Editing a minibinder against Ribonuclease VapC

The target is Ribonuclease VapC from a Betaproteobacteria bacterium.

Target sequence: MPGELVVDSGFLIGLFDETDPLHSRCRDFLRDYRGRFLTTEAVLTEALALLSHVQQSRCLDWLGDAAQAGLLIVDREPVDFRAVEKLARKYADQPMDFADASVVLLAHRSGIREILTADRRDFAVYRISGRTRFIDILAGDQ

Starting binder sequence: SAVEELKKMAEKAAEEILKKEASPKEKQRLVKDAIVDIAKKAYELGLSEEEEKELEEIVADIFFKVLREIFGDGLDEEEVKKRLKSMLRVHLRV

This is the structural model for those sequences.
Amino acid sequence: MPGELVVDSGFLIGLFDETDPLHSRCRDFLRDYRGRFLTTEAVLTEALALLSHVQQSRCLDWLGDAAQAGLLIVDREPVDFRAVEKLARKYADQPMDFADASVVLLAHRSGIREILTADRRDFAVYRISGRTRFIDILAGDQ
Amino acid sequence: SAVEELKKMAEKAAEEILKKEASPKEKQRLVKDAIVDIAKKAYELGLSEEEEKELEEIVADIFFKVLREIFGDGLDEEEVKKRLKSMLRVHLRV
Repeated sequence: MPGELVVDSGFLIGLFDETDPLHSRCRDFLRDYRGRFLTTEAVLTEALALLSHVQQSRCLDWLGDAAQAGLLIVDREPVDFRAVEKLARKYADQPMDFADASVVLLAHRSGIREILTADRRDFAVYRISGRTRFIDILAGDQ
Repeated sequence: SAVEELKKMAEKAAEEILKKEASPKEKQRLVKDAIVDIAKKAYELGLSEEEEKELEEIVADIFFKVLREIFGDGLDEEEVKKRLKSMLRVHLRV
């Protein structure tokens, strides 16, 4: 098990929306995982916007506990808007939203390739740098 | 009771961690592992909300004493216990 993982909005939604097809998988993974989670404010904003009011409250409580426990790292680097535009242009055939771009850039800066995502098809196509691929953790790869 | 079983599990883990020939950093990691294992067992046992809150206090008390033994009396008890409770909740409340 890696000590640090990058998290996209799909994992957070899957964790807190009991009707999500990945809910059981996200919950079971979290129950065993002992490392830290890395994410971006863009991811958090997107996830919370897609959850119901009750789910948002539960998600925020969990995020607060994860932060208090030292298990959550939210990227504090200023957004490189030109890098985001370049990524969006590169992946025009697999449209990349702002949160997806923020995850790719976080992986590049941190050197962390392991990702918790619901967008397995998209992240199988995206590259961190050059030919460097994400490692999809929920796919049963670990 | 479920809470009493989990308390005994925590006490056993605490005792084993303190006896172990390991660095402070390794022992701190073992405390985290113990809390995760307790959260998993608590989920299997199916605690009420009240039992979960009771467990939080028990886990915080037991493992604060472990960390104080490892790192000394300079630890902020309130802040450390808050962190230990949050660590339990992260894995318990999903």

All structures and binding effects described here are computed, not measured.

1. Q: What does the binder edit R29->Q do? A: The modelled interaction stays about the same. Position 29 lies in the binder's second helix, and neither arginine nor glutamine keeps up any contact with the target, so the lost charge probably has little to act on. The starting sequence remains the working design.

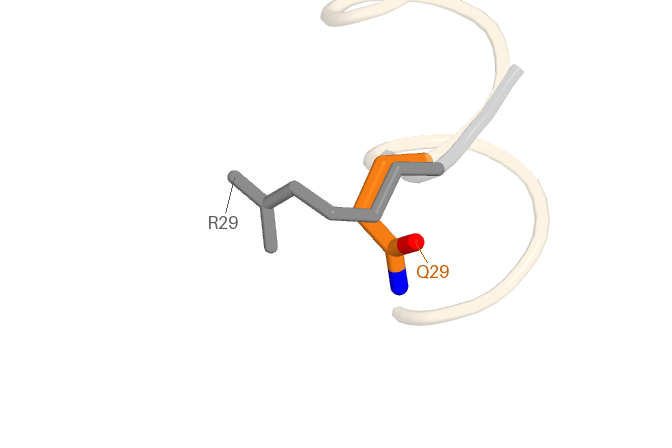
R29->Q, with no target residue near enough to draw; close-ups show the old side chain in gray, the new one in orange and target residues in blue. Dashes in these pictures mark polar contacts in a single prediction; the text goes by what most predictions agree on, which may be fewer bonds.

2. Q: How does D33->N, also in helix 2, affect the design? A: Computed binding is essentially unchanged. The aspartate forms a salt bridge with R34, in a target loop, whereas the neutral asparagine hydrogen-bonds to R34 through its own backbone. Binder D37 also pairs with that arginine, which may make this salt bridge dispensable. The working design keeps D33.

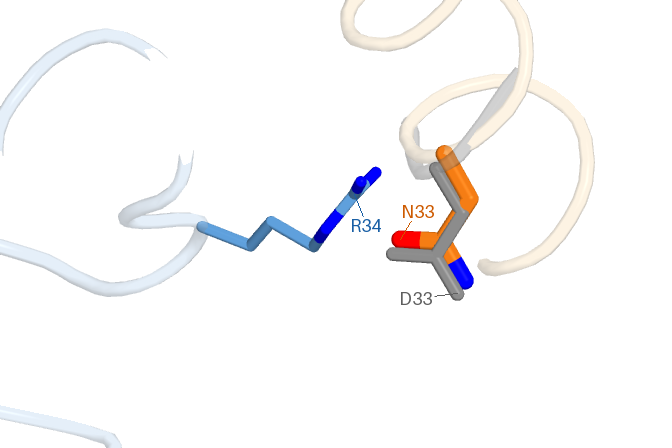
D33->N beside target R34.

3. Q: What comes of R89->K in helix 4? A: The edit is predicted to be harmless, but brings no gain. Lysine lies against target D65 and forms a salt bridge with it, just as arginine does. Either long, positive side chain appears to suit this acidic spot on a target helix. R89 stays.

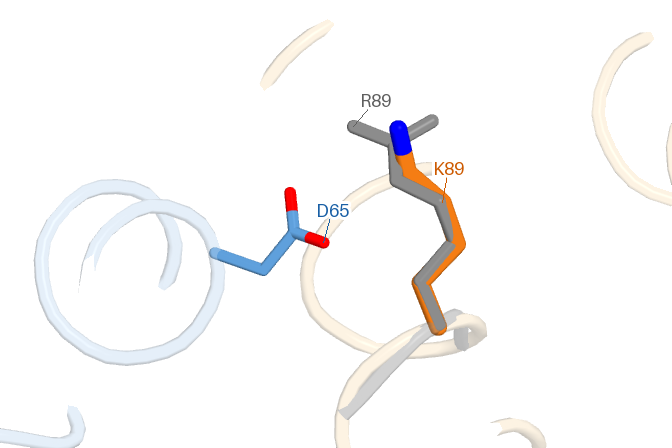
R89->K beside target D65.

4. Q: What happens with Y43->H in helix 2? A: The modelled interaction gets stronger. Tyrosine rests against target R31; histidine keeps that contact and adds a hydrogen bond. Elsewhere, the backbone of binder V94 gains a hydrogen bond to R31, while binder K40 stops leaning on it. The smaller ring, with its nitrogen atoms, seems to allow a better polar arrangement around this arginine. H43 enters the working design.

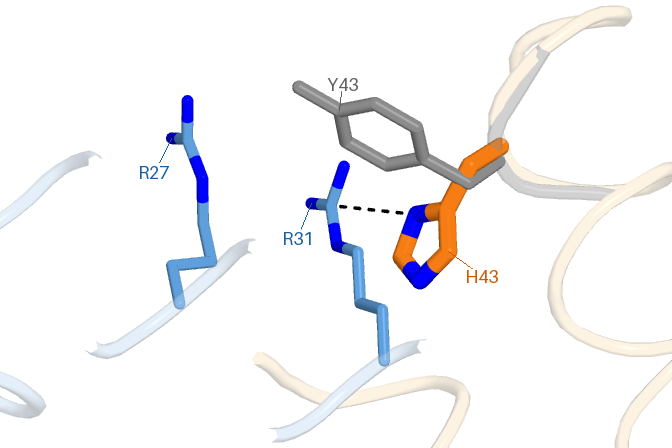
Y43->H with target R27 and R31.

5. Q: How does the design respond to R89->F? A: The modelled interface deteriorates sharply. The binder can no longer be placed reliably on the target, so there are no new contacts to interpret. Phenylalanine cannot reproduce the arginine's salt bridge with target D65, and it brings a bulky, nonpolar ring to a charged site. Since lysine is tolerated, the positive charge probably matters. The edit is dropped.

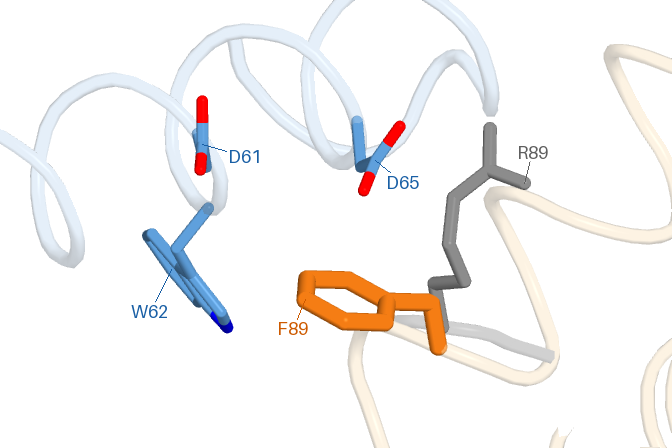
R89->F with target D61, W62 and D65.

6. Q: What is the effect of K82->S in helix 4? A: Computed binding holds about level. Lysine lies along target Q68, whereas the short serine hydrogen-bonds to it. Binder E79 meanwhile loses its own hydrogen bond to Q68, so the glutamine in effect changes partners. The working design retains K82.

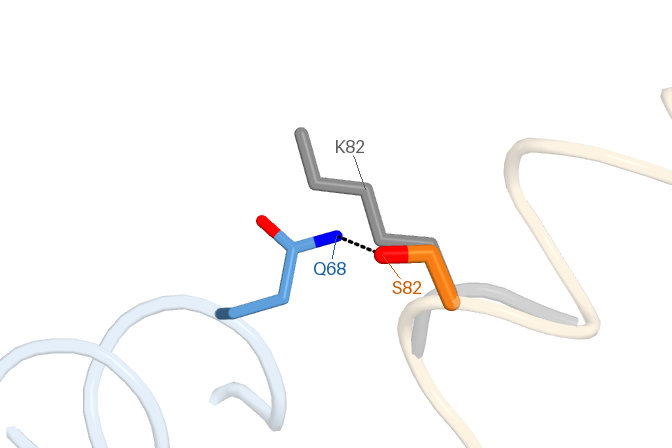
K82->S beside target Q68.

7. Q: What follows from V94->E at the binder's C-terminus? A: This is expected to hurt badly. Valine, in the terminal loop, nestles against target L15 and L30 while its backbone hydrogen-bonds to target R31. With glutamate, the prediction yields no trustworthy arrangement of the complex. A likely reason is the cost of pushing a charged group, which prefers water, against leucines. V94 is retained.

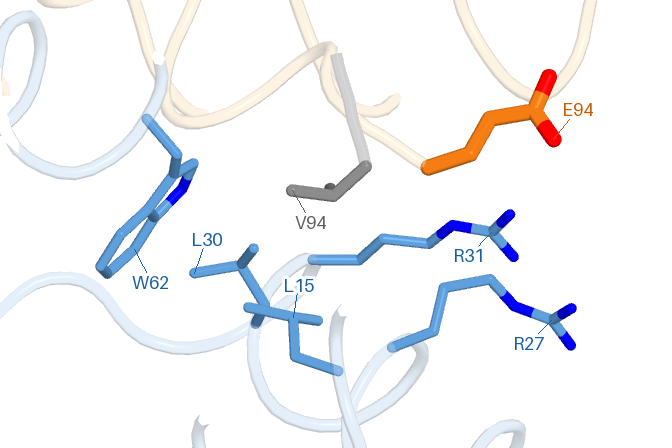
V94->E with target L15, R27, L30, R31 and W62.

8. Q: Where does V90->I, in helix 4, leave the design? A: Computed binding goes down. Valine fits among target W62, D65, A66 and L71, with a backbone hydrogen bond to W62. Isoleucine preserves all of this except the contact with L71. Both side chains are hydrophobic and branched, so the difference is probably one of fit: the site seems to accommodate the extra carbon poorly. The working design keeps V90.

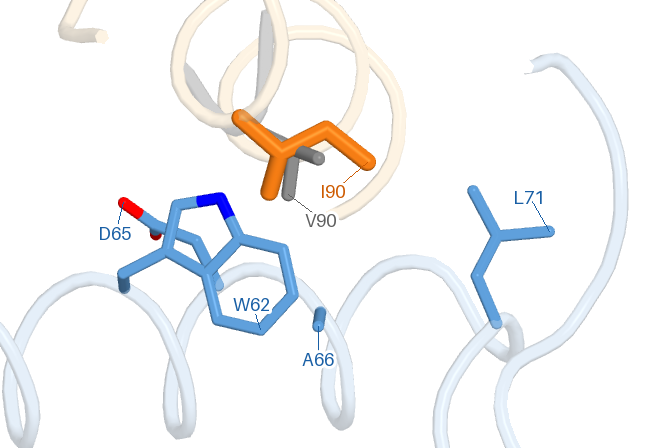
V90->I with target W62, D65, A66 and L71.

9. Q: What does K82->P do? A: The modelled interface is about as good as before. Proline only grazes target Q68, where lysine lies against it. Binder E79 loses its hydrogen bond to Q68, and binder R83 moves into contact with that glutamine. Proline often disrupts helices, and the contacts do not explain why it carries no evident cost here. It is not adopted.

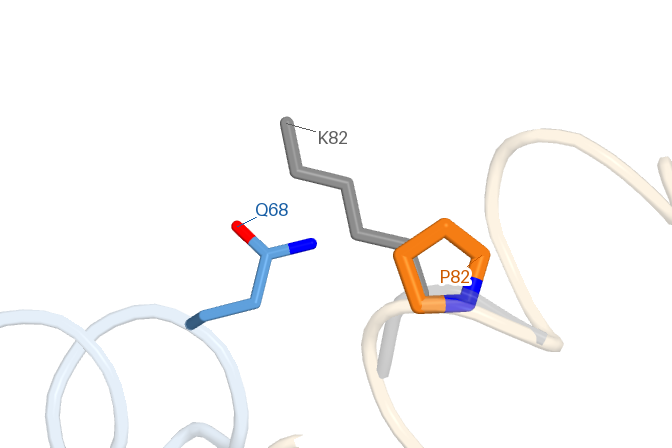
K82->P beside target Q68.

10. Q: How does K82->L fare? A: It is predicted to make no real difference. Leucine has little of the lysine's contact with target Q68, and the hydrogen bond from binder E79 to Q68 again disappears. A hydrophobic side chain apparently finds nothing useful to bury itself against here. K82 remains.

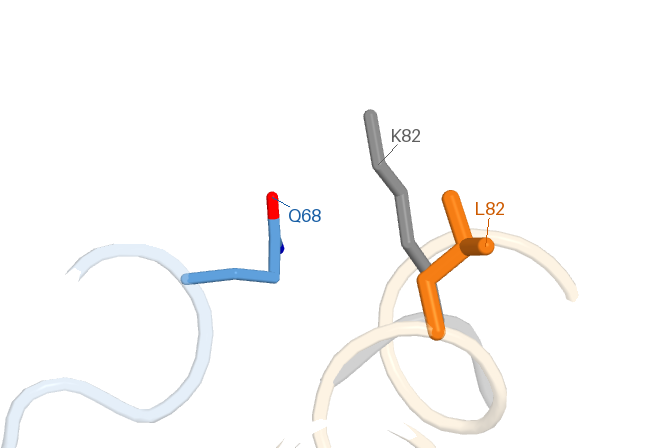
K82->L beside target Q68.

11. Q: And K82->Q? A: The modelled interaction is neither stronger nor weaker to any clear degree. Although glutamine can donate and accept hydrogen bonds, it merely brushes target Q68, and binder E79 lets go of Q68 as well. Neither that bond nor the lysine's contact seems to contribute much. The working design is unchanged.

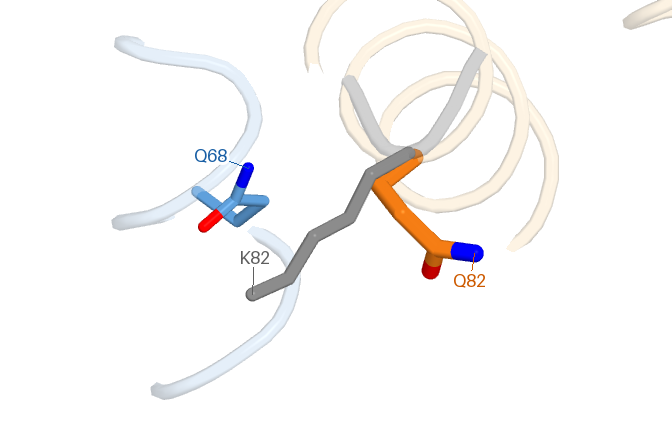
K82->Q beside target Q68.

12. Q: What results from H91->Y in helix 4? A: The modelled interface improves. In the working design, histidine only skims target L30, R31, Y33 and L71. Tyrosine settles against R31, Y33 and L71 and hydrogen-bonds to the backbone of Y33. Its longer reach probably turns a loose approach into a close fit, with a ring for packing and a hydroxyl for polar contact. Y91 is carried forward.

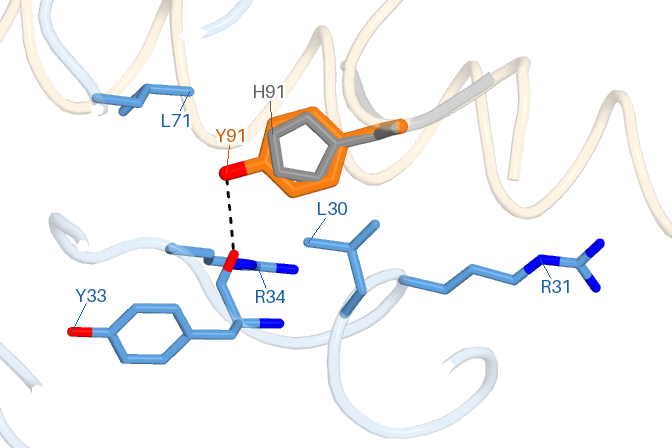
H91->Y with target L30, R31, Y33, R34 and L71.

13. Q: What happens when K82->E reverses the charge at that position? A: Computed binding hardly moves. Glutamate makes only a glancing contact with target Q68 in place of the lysine's closer one. Q68 is uncharged, so there is no salt bridge with it to gain or lose, which fits the tolerance of every substitution tried here. The working design still has K82.

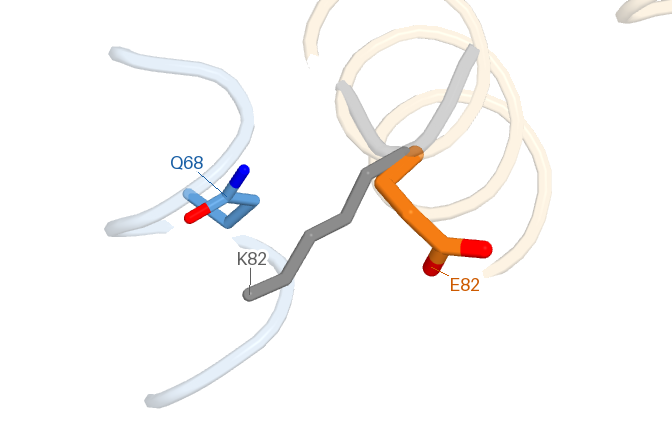
K82->E beside target Q68.

14. Q: What do K32->H in helix 2 and L67->Y in helix 3 do together? A: The pair is expected to help. Lysine 32 hydrogen-bonds to the backbone of target R34, whereas histidine rests against that residue. Position 67 has no lasting contact with the target as either leucine or tyrosine, and binder Y91 loses its packing against target Y33. Removing a positive charge beside an arginine could be useful, as could a change within the binder around position 67, but the contacts do not settle the cause and neither edit is tested alone. Both join the working design.

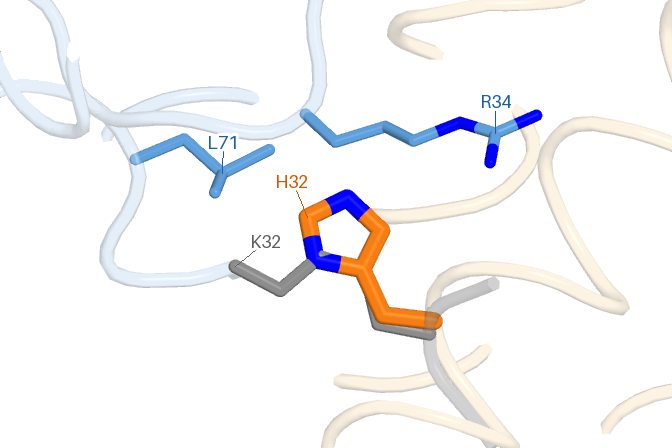
K32->H, one edit of the pair, with target R34 and L71.

15. Q: What is the result of H43->E? A: The modelled interaction gets weaker. Histidine touches and hydrogen-bonds to target R31; glutamate still touches it and forms salt bridges with both R31 and target R27. However, binder Y91 loses its packing against R31, and the backbone of binder V94 loses its hydrogen bond there. Exposed salt bridges are often worth little, and these seem not to repay the disturbance around R31. H43 stays.

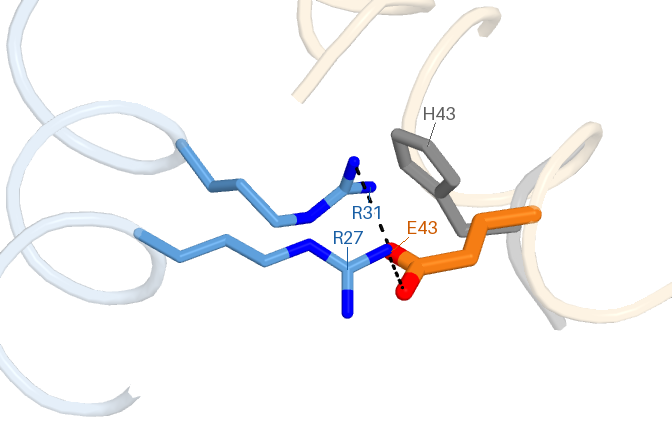
H43->E with target R27 and R31.

16. Q: How do Q28->A in helix 2 and R83->K in helix 4 act in combination? A: They are predicted to be harmless, without a clear benefit. Position 28 does not engage the target before or after. Lysine 83 keeps the arginine's contact with target A69 but not its hydrogen bond to the A69 backbone, which suggests that this bond is minor. Neither edit is kept.

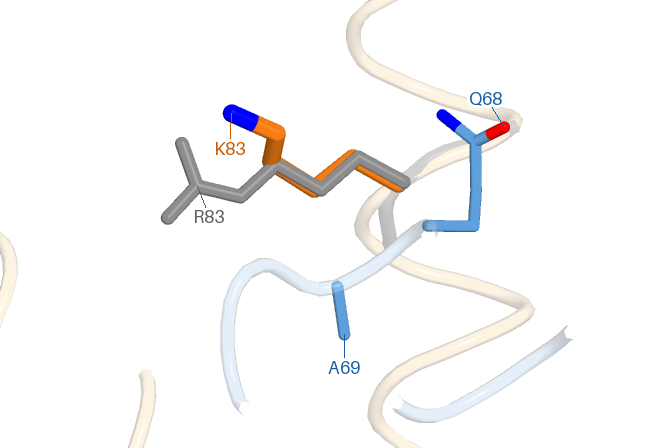
R83->K, one edit of the pair, with target Q68 and A69.

17. Q: What comes of V36->T in helix 2 together with S86->V in helix 4? A: Computed binding goes down steeply. Threonine lies against target R34 as valine does, but brings a polar hydroxyl to that contact. At position 86, valine keeps the serine's packing against target D65 and Q68 and also reaches A69, yet cannot supply the hydrogen bond to D65. Losing that bond or crowding the site could be costly, as could the added polarity at 36; the trial cannot separate them. Both edits are dropped.

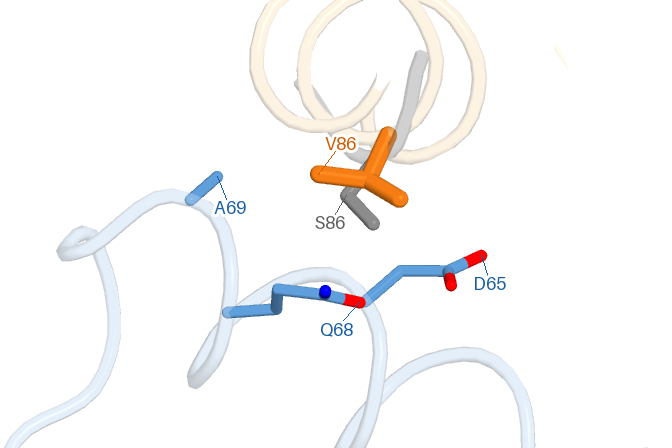
S86->V, one edit of the pair, with target D65, Q68 and A69.

The best design overall is the working design from trial 14, carrying K32->H, Y43->H, L67->Y and H91->Y. Its predicted binding is far better than that of the start, and its interface is modelled with confidence.

Final binder sequence: SAVEELKKMAEKAAEEILKKEASPKEKQRLVHDAIVDIAKKAHELGLSEEEEKELEEIVADIFFKVYREIFGDGLDEEEVKKRLKSMLRVYLRV

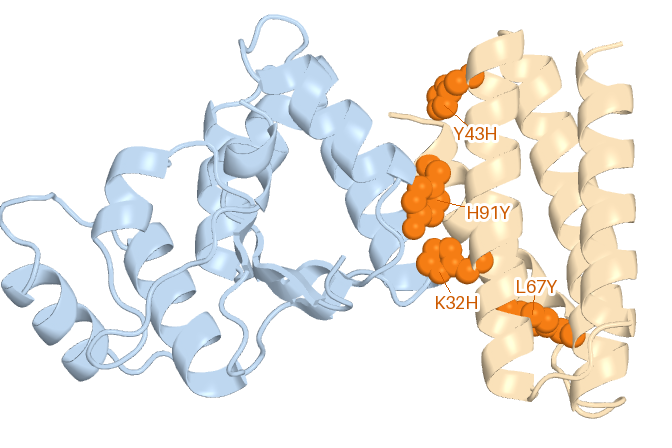
The whole final complex, with the target in pale blue, the binder in pale orange and the side chains that differ from the start as orange spheres.

What does this target want from a binder? Along helix 4 and the terminal loop, the predictions favor closely fitted side chains: valine at 90 against target W62, A66 and L71, valine at 94 against target L15 and L30, and tyrosine at 91 reaching target R31, L71 and the Y33 backbone. Target D65 appears to want a positive partner at 89, either arginine or lysine. It also hydrogen-bonds with binder S86, which is best kept along with V36, since changing both is predicted to be very harmful.

Along helix 2, the predictions favor histidine at 43, over tyrosine or glutamate, to meet target R31. Binder H32, D33, V36 and D37 surround target R34, and binder K40 pairs with target D32. The support for H32 holds only together with Y67, and the charge at 33 looks optional. Binder position 82 accepts very varied side chains, and the changes tried at 28, 29 and 83 matter little.

The predictions argue against a negative charge at 94, an aromatic ring in place of the positive charge at 89, extra bulk at 90, and new salt bridges at 43 that come at the expense of the other contacts with target R31.